# Sequence variants of a nanobody against the HicA protein

Target, HicA protein (Agaricomycetes incertae sedis): MKWEVFVKAMQGMGFTYDPSTAGSSVKFDPPDKKDSSITFHKPHPDPTLQGTMLLEFRRRLQRQYGWTTEHFAKFEAEAHAVEEEVD
Starting nanobody, numbered sequentially from its first residue: QVQLVETGGGLVQPGGSLRLSCTASGFSLSDYNATWYRQAPGKQRELVAVISARNDRANYTDSVRGRFTISRDNTKNMVYLQMNSLKPEDTAVYYCNVGPLTSWGQGTQVTVSS

A model of the two together, with the target as the first chain:
């Protein structure tokens, strides 16, 4: 999964981020303003998220926000829609 | 429980403007980020804009940046999408949603045609 696809899928889940932030560390603000933000690092030099990195990102989302199977299904649908448009 | 109703769609000429409204009931929009999506015929639903509940910062898809503005009025429990400089490719059904919801409203049809 390309980093750009991951970011767009996160926005599709209702997250926001400040695109003016420098560097590879991206802080996402969750849909519920009572929840704490989560930071993910953009991979370099290849902006492709490998399978093991995606598994770790999913574990962090589940742990921090309690994402259910339904949440991950929506996230995958958002990501798939973006990938179909790009390719 | 939670209901979101989209209004304000219509038929406009290229270069025209529309303001979409999203009214929430059974739910406080002030606690959640709000999103606008759209779905054109034969395409998958796509993100248009998202607005932060924390600081009203907005993110936009590239194709609408500079033309569309998402905003909210927490006193009326409403979210808006101001659409300027409309193009035929903006033709779609527009939906609003809030973070945790997995269901969709009826949407509002926007048609941009000469």
């Amino acid at each position: 999964m390309k980093w750009e696809v991951f970011v767009k899928a996160m926005q599709g889940m209702g997250f926001t981020y400040d695109p003016s932030t420098a560097g590879s560390s991206v802080k996402f603000d969750p849909p519920d303003k009572k929840d704490s933000s989560i930071t993910f690092h953009k991979p370099h030099p290849d902006p492709t998220l490998q399978g093991t990195m995606l598994l770790e990102f999913r574990r962090r989302l589940q742990r921090q926000y309690g994402w259910t199977t339904e949440h991950f299904a929506k996230f995958e649908a958002e990501a798939h829609a973006v990938e179909e448009e790009v390719d | 429980q939670v209901q979101l109703v989209e209004t304000g769609g219509g038929l406009v000429q290229p270069g025209g403007s529309l303001r979409l409204s999203c009214t929430a009931s059974g739910f406080s929009l002030s606690d959640y980020n709000a999103t606008w999506y759209r779905q054109a015929p034969g395409k998958q639903r796509e993100l248009v804009a998202v607005i932060s509940a924390r600081n009203d910062r907005a993110n936009y898809t590239d194709s609408v940046r500079g033309r569309f503005t998402i905003s909210r009025d927490n006193t009326k429990n409403m979210v808006y999408l101001q659409m300027n400089s409309l193009k035929p490719e903006d033709t779609a059904v527009y939906y609003c949603n809030v973070g945790p919801l997995t269901s969709w409203g009826q949407g509002t049809q926007v048609t941009v045609s000469s």

All structures and effects described here were computed with a structure prediction model, and none has been confirmed by experiment.

## A to D at position 53

The first variant carried an A to D swap at position 53, in CDR2. In the parent sequence, A53 packed against HicA's K33. The swap is predicted to be harmful, so alanine was kept. The model found no pose for the variant that it could trust, which leaves no new contacts to read. An acid might have been expected to suit K33, but HicA's D29, D32 and D35 lie close by, and repulsion from them may have outweighed that attraction.

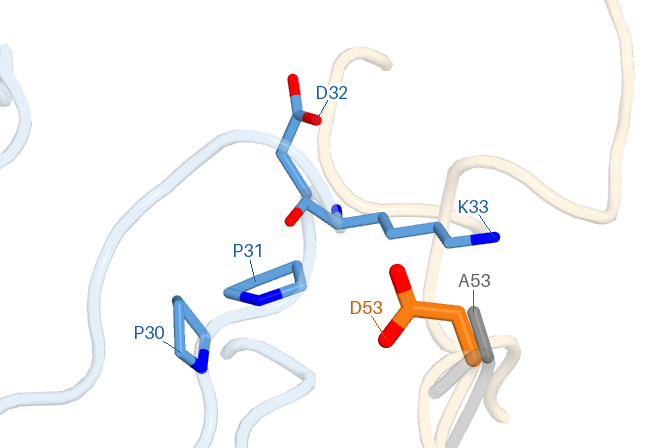
Close-up of the A53D swap, with the old side chain in gray, the new one in orange and HicA's P30, P31, D32 and K33 in blue. The close-ups each come from a single predicted structure, whose polar contacts are dashed; the text goes by what most predictions agree on, which may be fewer bonds.

## R to S at position 54

Next came R to S at position 54, also in CDR2. R54 packed on HicA's D29, P30 and K33, and its side chain hydrogen-bonded to the backbone of K33 and D35. The variant is expected to be a weaker binder, and arginine stayed. Its placement on the target was too uncertain to list contacts. Serine is short and uncharged, so it probably cannot replace arginine's reach or its positive charge beside these acidic residues.

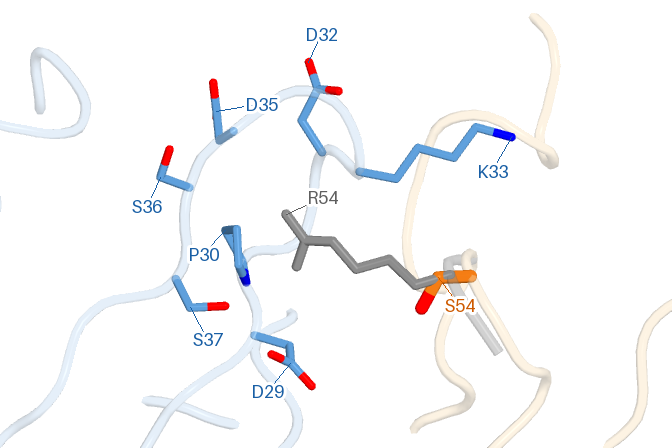
Close-up of the R54S swap, with HicA's D29, P30, D32, K33 and D35 among the residues drawn.

## R to Y at position 57

At position 57, towards the end of CDR2, R was changed to Y. R57 packed on HicA's D18 and formed a salt bridge with it. Predicted affinity decreases with tyrosine, and the parent sequence was left unchanged. Again the model could not place the variant with confidence. Tyrosine gives up the charge that paired with D18 and adds a bulky ring; the prediction does not show which matters more.

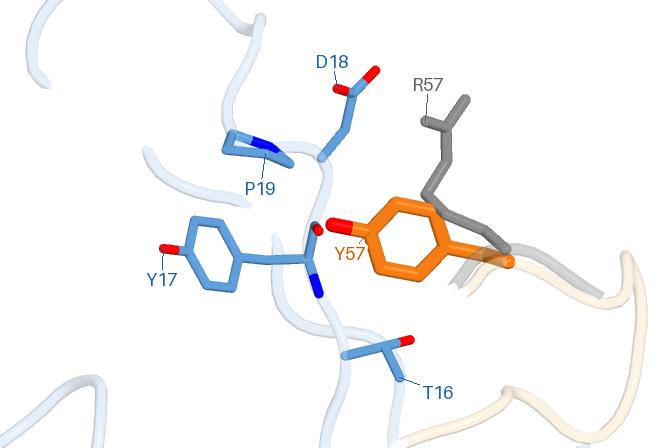
The R57Y swap laid onto the earlier design's pose, with HicA's T16, Y17, D18 and P19.

## S to P at position 30

This variant replaced S with P at position 30, in CDR1, where the backbone of S30 hydrogen-bonded to HicA's K33. The calculation rates the swap as harmless, with no clear change either way, and serine was retained. P30 was left with only a marginal contact to K33, while the backbone of the nanobody's P100 gained a hydrogen bond to HicA's H71. That new bond may have offset the lost one.

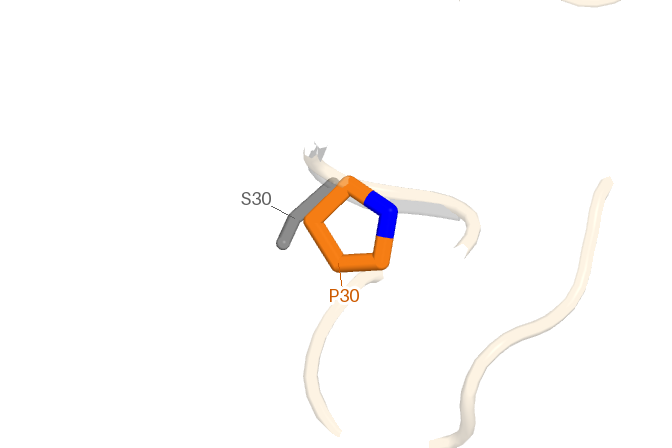
Close-up of the S30P swap; no HicA residue is close enough to be drawn.

## P to Y at position 100

Position 100 lies in CDR3, and here P was swapped for Y. P100 had no steady contact with the target in the parent sequence. The change is predicted to boost binding, and Y100 was carried forward. The new side chain packed on HicA's P31, D32 and Y65 and hydrogen-bonded to D35, while its backbone bonded to H71. Nearby, Y37 now packed on E78, T102 on H71 and W104 on K74. A large aromatic side chain with a polar hydroxyl probably suits this mixed surface better than a small proline.

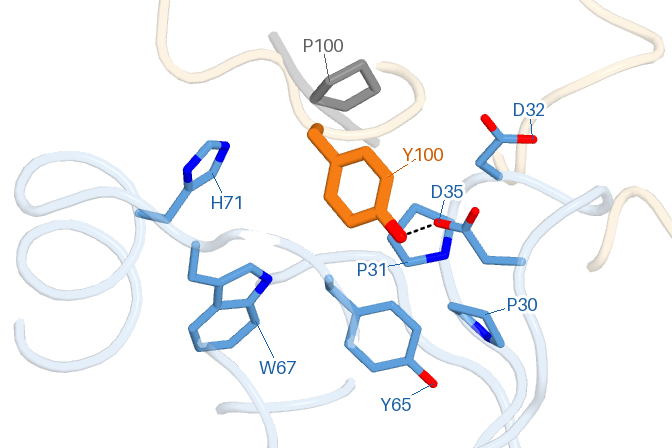
Close-up of the P100Y swap, with HicA's P30, P31, D32, D35, Y65, W67 and H71.

## L to Q at position 101

One residue further along CDR3, L was changed to Q at position 101. L101 met the target only through its backbone, which hydrogen-bonded to HicA's K74. This swap is favored by the calculation, and Q101 joined the parent sequence. The backbone bond to K74 was the same afterwards, so the listed contacts do not explain the gain. A polar side chain may simply be more comfortable than a greasy one where it has no partner on the target.

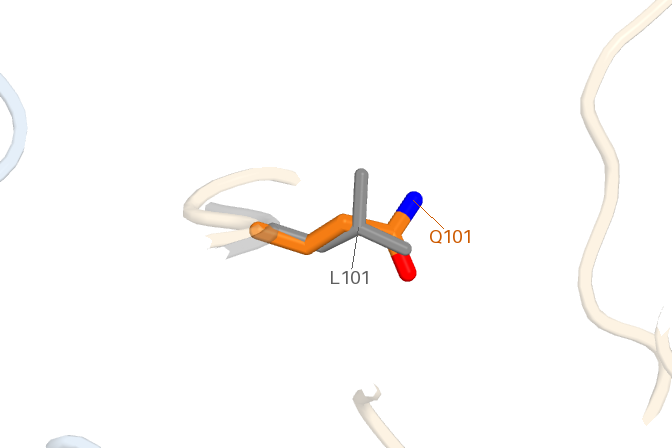
Close-up of the L101Q swap; no HicA residue is close enough to be drawn.

## S to N at position 52 with R to G at position 57

Two CDR2 swaps were made together: S to N at position 52 and R to G at position 57. S52 packed on HicA's T16, and R57 held its salt bridge with D18. The pair is predicted to be helpful, and both swaps were carried forward. N52 still packed on T16 and added hydrogen bonds to T16 and D29, whereas G57 touched nothing steadily. R54 lost its bonds to the backbone of K33 and D35. Asparagine's polar amide is a plausible source of the benefit, but this variant alone cannot separate the two swaps.

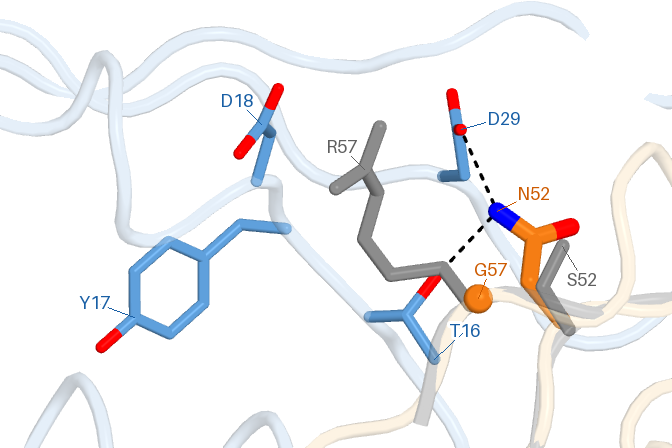
Close-up of the S52N and R57G swaps, with HicA's T16, Y17, D18 and D29.

## N to Y at position 33

N was replaced by Y at position 33, in CDR1. N33's side chain hydrogen-bonded to the backbone of HicA's G14 and P30, its backbone paired with that of P31, and it packed on P31. Tyrosine is predicted to diminish binding by a large margin, so N33 remained. No reliable pose emerged for the variant. The likely problem is size: a bulky ring has to fit where a compact polar side chain had sat close to the target's backbone.

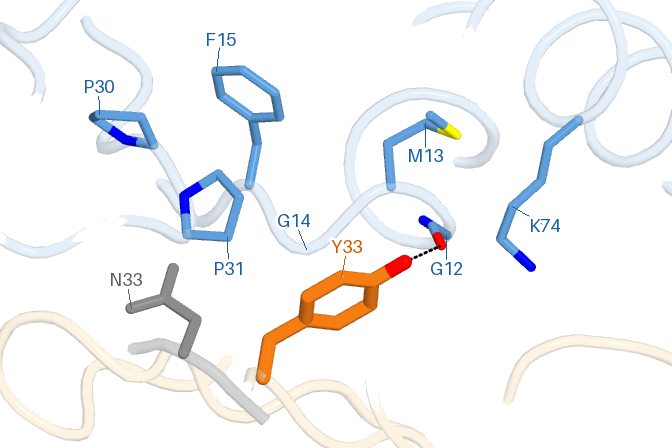
Close-up of the N33Y swap, with HicA's G12, M13, G14, F15, P30, P31 and K74.

## V to I at position 50 with N to L at position 52

This CDR2 double variant combined V to I at position 50 with N to L at position 52. V50 packed on HicA's G14 and T16; N52 packed on T16 and hydrogen-bonded to T16 and D29. Together the swaps are strongly disfavored by the calculation, and neither was kept. The model was unsure where the variant would sit. Leucine cannot make asparagine's side-chain hydrogen bonds, which may account for much of the loss, though the effect of isoleucine was not isolated.

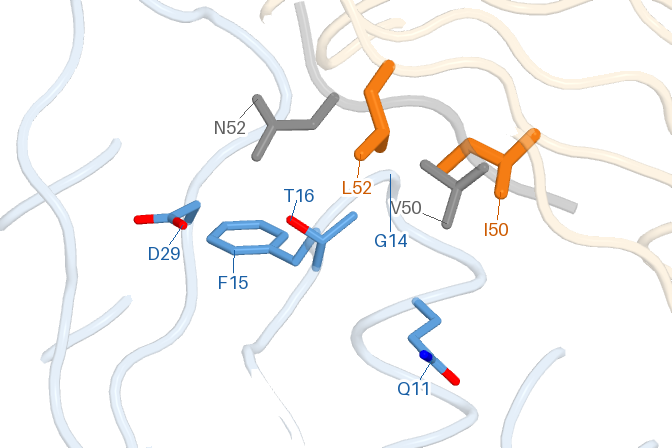
Close-up of the V50I and N52L swaps, with HicA's Q11, G14, F15, T16 and D29.

## Y to P at position 100

Here position 100 went from Y back to P, with the other accepted swaps in place. Y100 packed on HicA's P31, D32 and Y65, bonded to D35, and made a backbone bond to H71. The variant is expected to be a much weaker binder, so tyrosine stayed. P100 packed only on H71. Y37 also lost its packing on K74 and E78, and Q44 its packing on H80. Proline has neither the aromatic ring nor the hydroxyl behind the lost contacts.

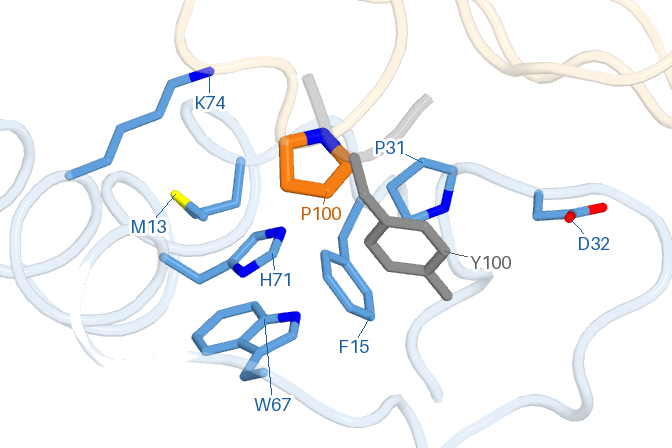
Close-up of the Y100P swap, with HicA's M13, F15, P31, D32, W67, H71 and K74.

## N to D at position 97 with G to A at position 99

Two CDR3 swaps were paired: N to D at position 97 and G to A at position 99. N97 made only a slight contact with HicA's K74, and G99 was similarly marginal against M13 and P31. Predicted affinity decreases sharply, and the parent sequence kept both original residues. Yet D97 formed a salt bridge with K74, and A99 packed on P31. Elsewhere, Y37 lost its packing on E78 and Q44 its contacts with H80. These losses may contribute, but the contacts do not fully explain so large a drop, nor show which swap caused it.

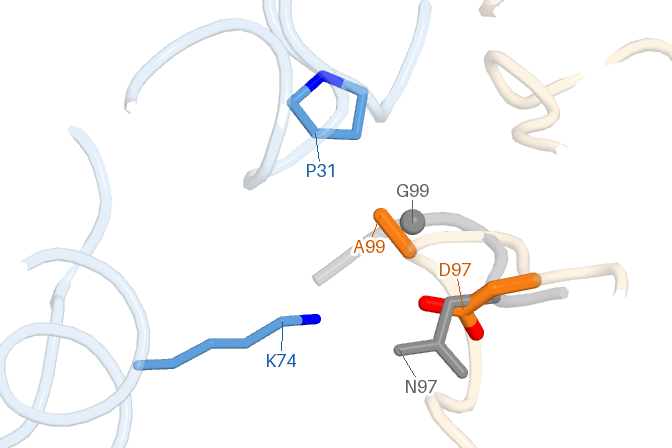
Close-up of the N97D and G99A swaps, with HicA's P31 and K74.

## N to S at position 33

At position 33, N was exchanged for S, a smaller polar residue. The parent's N33 bonded to the backbone of HicA's G14 and P30, and both paired with and packed on P31. The swap is predicted to be very harmful, and asparagine was retained. S33 kept the contacts with G14 and P31 but lost the bond to P30. S30 and R54 each lost a hydrogen bond too, to K33 and P30 respectively. Serine is polar but shorter, and probably cannot serve both backbone partners.

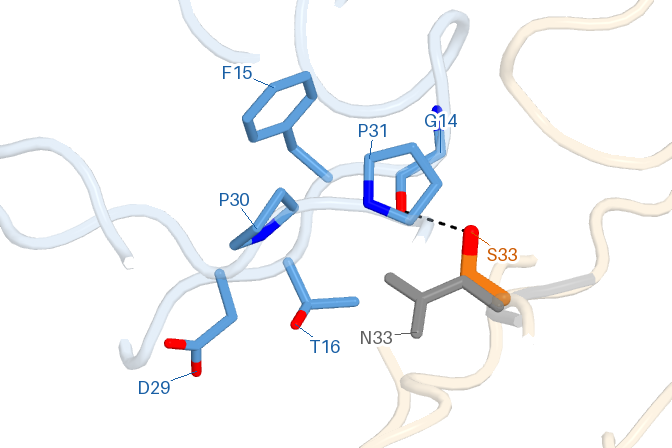
Close-up of the N33S swap, with HicA's G14, F15, T16, D29, P30 and P31.

## S to I at position 30

S was changed to I at position 30, where the parent residue made its backbone hydrogen bond to HicA's K33. Binding is predicted to be essentially unchanged, and serine was kept. I30 made little contact with K33, but the neighboring D31 now packed on K33 and formed a salt bridge with it. That charge pairing may have made up for the missing backbone bond.

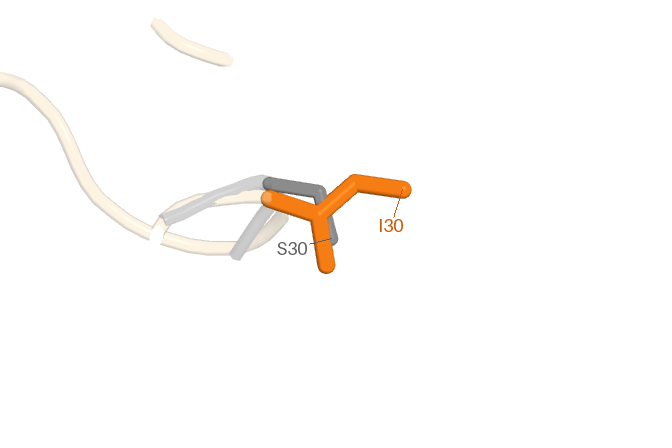
Close-up of the S30I swap; no HicA residue is close enough to be drawn.

## Y to P at position 100 with Q to L at position 101

This variant changed two neighbors in CDR3, Y to P at position 100 and Q to L at position 101. Y100 contacted HicA's P31, D32, Y65, D35 and H71, while Q101 made a backbone bond to K74. The combination is heavily disfavored by the calculation, and the parent sequence stood. Neither new residue had a steady target contact. D31 lost its salt bridge with K34, and Y37 its contacts with K74. Losing the tyrosine's aromatic and polar contacts is a likely cause, but the share due to leucine cannot be separated here.

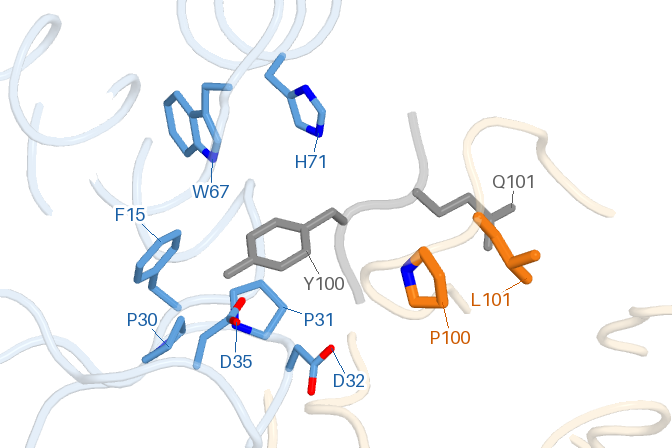
Close-up of the Y100P and Q101L swaps, with HicA's F15, P30, P31, D32, D35, W67 and H71.

## G to R at position 57

Position 57 was changed from G, which had no steady contact, to R. The swap is predicted to be neutral, and glycine was kept. R57 packed on HicA's D18 and formed a salt bridge with it, while N59 lost its hydrogen bond to Q11. The new charge pair and the lost bond may roughly cancel. Since N52 was present with either residue at position 57, the earlier gain from the paired swaps probably came mostly from N52.

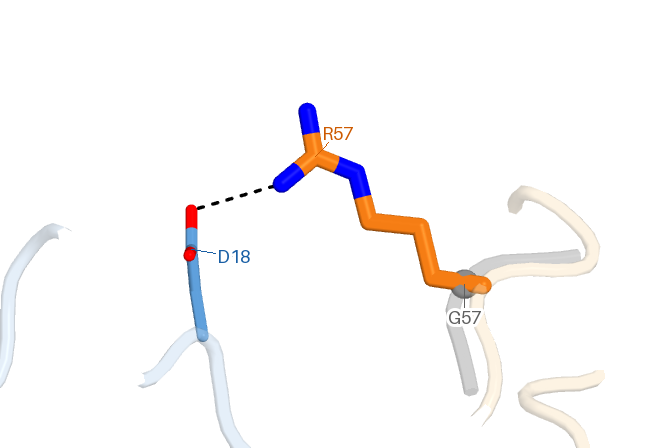
Close-up of the G57R swap, with HicA's D18.

## N to K at position 33

The next swap placed K at position 33 in place of N, whose contacts were with the backbone of HicA's G14, P30 and P31. The variant is expected to be a far weaker binder, and N33 was retained. Its pose was not predicted with confidence. Lysine is longer and carries a positive charge, so it is probably a poor fit in a space that suited a compact, neutral amide.

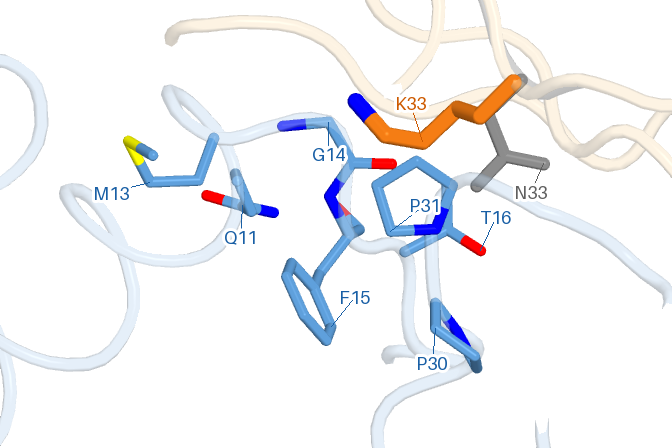
The N33K swap laid onto the earlier design's pose, with HicA's Q11, M13, G14, F15, T16, P30 and P31.

## R to H at position 54

R was replaced by H at position 54. In the current parent sequence, R54 packed on HicA's D29 and K33 and bonded to the backbone of P30 and D32. Histidine is predicted to be harmful, and arginine stayed. H54 packed on K33 and bonded to its backbone, but the contacts with D29, P30 and D32 were gone. Histidine is shorter and usually carries less positive charge, which likely suits this acidic stretch less well.

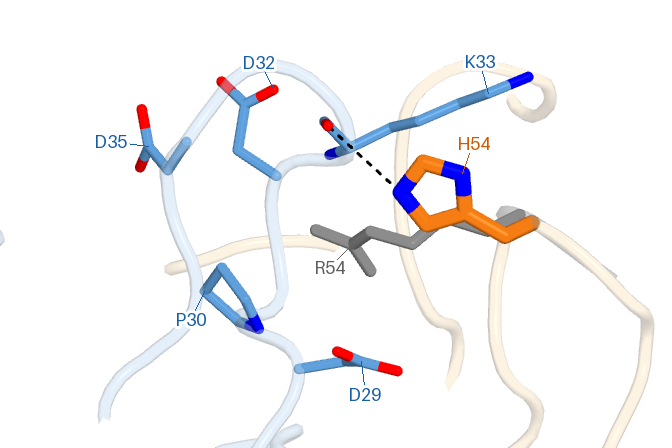
Close-up of the R54H swap, with HicA's D29, P30, D32, K33 and D35.

## Y to R at position 100

At position 100, Y gave way to R. The tyrosine packed on HicA's P31, D32 and Y65 and bonded to D35 and H71. Arginine is predicted to diminish binding greatly, so Y100 was kept. R100 made only a faint contact with H71, even though D32 and D35 might have attracted its charge. Y37 lost its contacts with K74, and D31 its salt bridge with K34. Charge seems a poor substitute for an aromatic ring here.

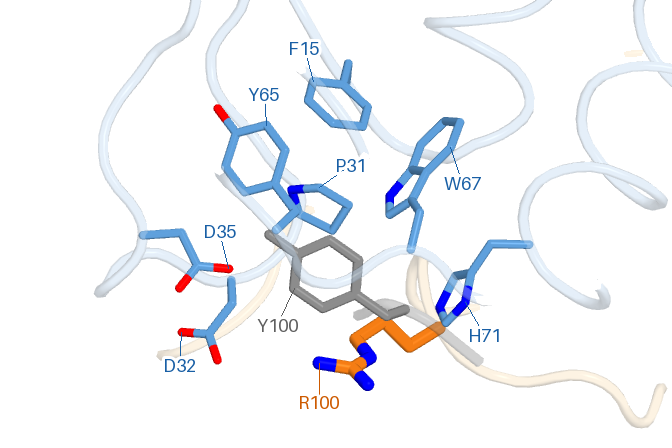
Close-up of the Y100R swap, with HicA's F15, P31, D32, D35, Y65, W67 and H71.

## R to Y at position 54 with N to A at position 59

Two CDR2 residues were changed at once: R to Y at position 54 and N to A at position 59. R54 contacted HicA's D29, P30, D32 and K33; N59 packed on Q11 and T16 and bonded to Q11 and the backbone of Y17. Predicted affinity falls steeply, and neither swap was kept. Y54 touched only K33, and A59 had just a trace of contact with Q11. Alanine cannot form side-chain hydrogen bonds, and tyrosine lacks arginine's charge; both may matter, but their effects were not separated.

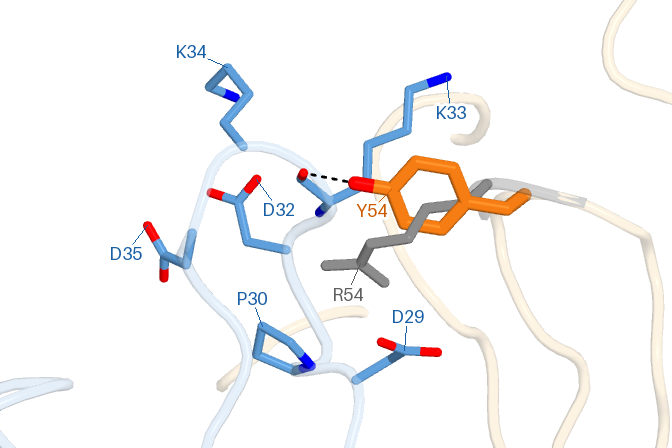
Close-up of the R54Y swap, with HicA's D29, P30, D32, K33, K34 and D35.

## The resulting design

The best design overall carries four swaps from the start: S52N, R57G, P100Y and L101Q. It is predicted to be a much stronger binder than the starting nanobody, with a confidently modelled interface.

Final nanobody: QVQLVETGGGLVQPGGSLRLSCTASGFSLSDYNATWYRQAPGKQRELVAVINARNDGANYTDSVRGRFTISRDNTKNMVYLQMNSLKPEDTAVYYCNVGYQTSWGQGTQVTVSS

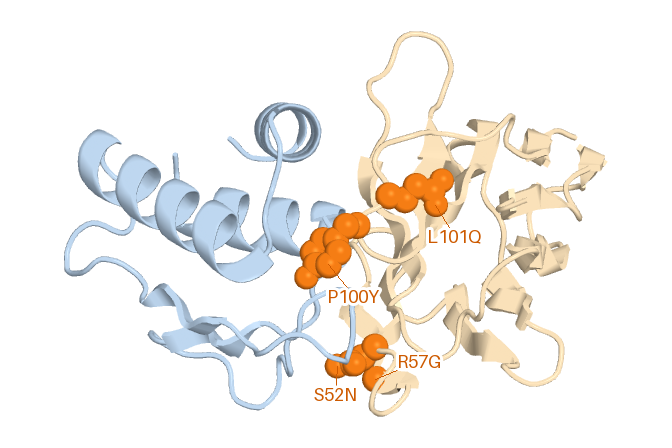
The whole final complex, with HicA in pale blue, the nanobody in pale orange and the side chains that differ from the start as orange spheres.

## What HicA wants from a binder

The predictions favor a tyrosine at position 100, where an aromatic ring can pack on HicA's P31, D32 and Y65 and a hydroxyl can bond to D35. Proline and arginine both fared worse there. Position 33 calls for asparagine, a compact, neutral amide facing the backbone of G14 and P30; serine, tyrosine and lysine were all strongly disfavored.

In CDR2, position 54 favors a long, positively charged arginine beside HicA's acidic loop, and serine and histidine were poorer choices. Asparagine at position 52 is favored for its bonds to T16 and D29, while leucine there was tested only alongside another swap. N59 also appears useful, through Q11, T16 and Y17, but its removal was never tested alone. Position 53 favors a small, neutral alanine over an acid.

Other positions are more forgiving. Serine, proline and isoleucine scored alike at position 30. Glycine and arginine were about equal at position 57, so the salt bridge with D18 looks dispensable, though tyrosine was disfavored there in the starting sequence. Glutamine is favored over leucine at position 101, for reasons the contacts do not reveal. Finally, the N97D and G99A pair is a caution: a new salt bridge does not guarantee a better predicted binder.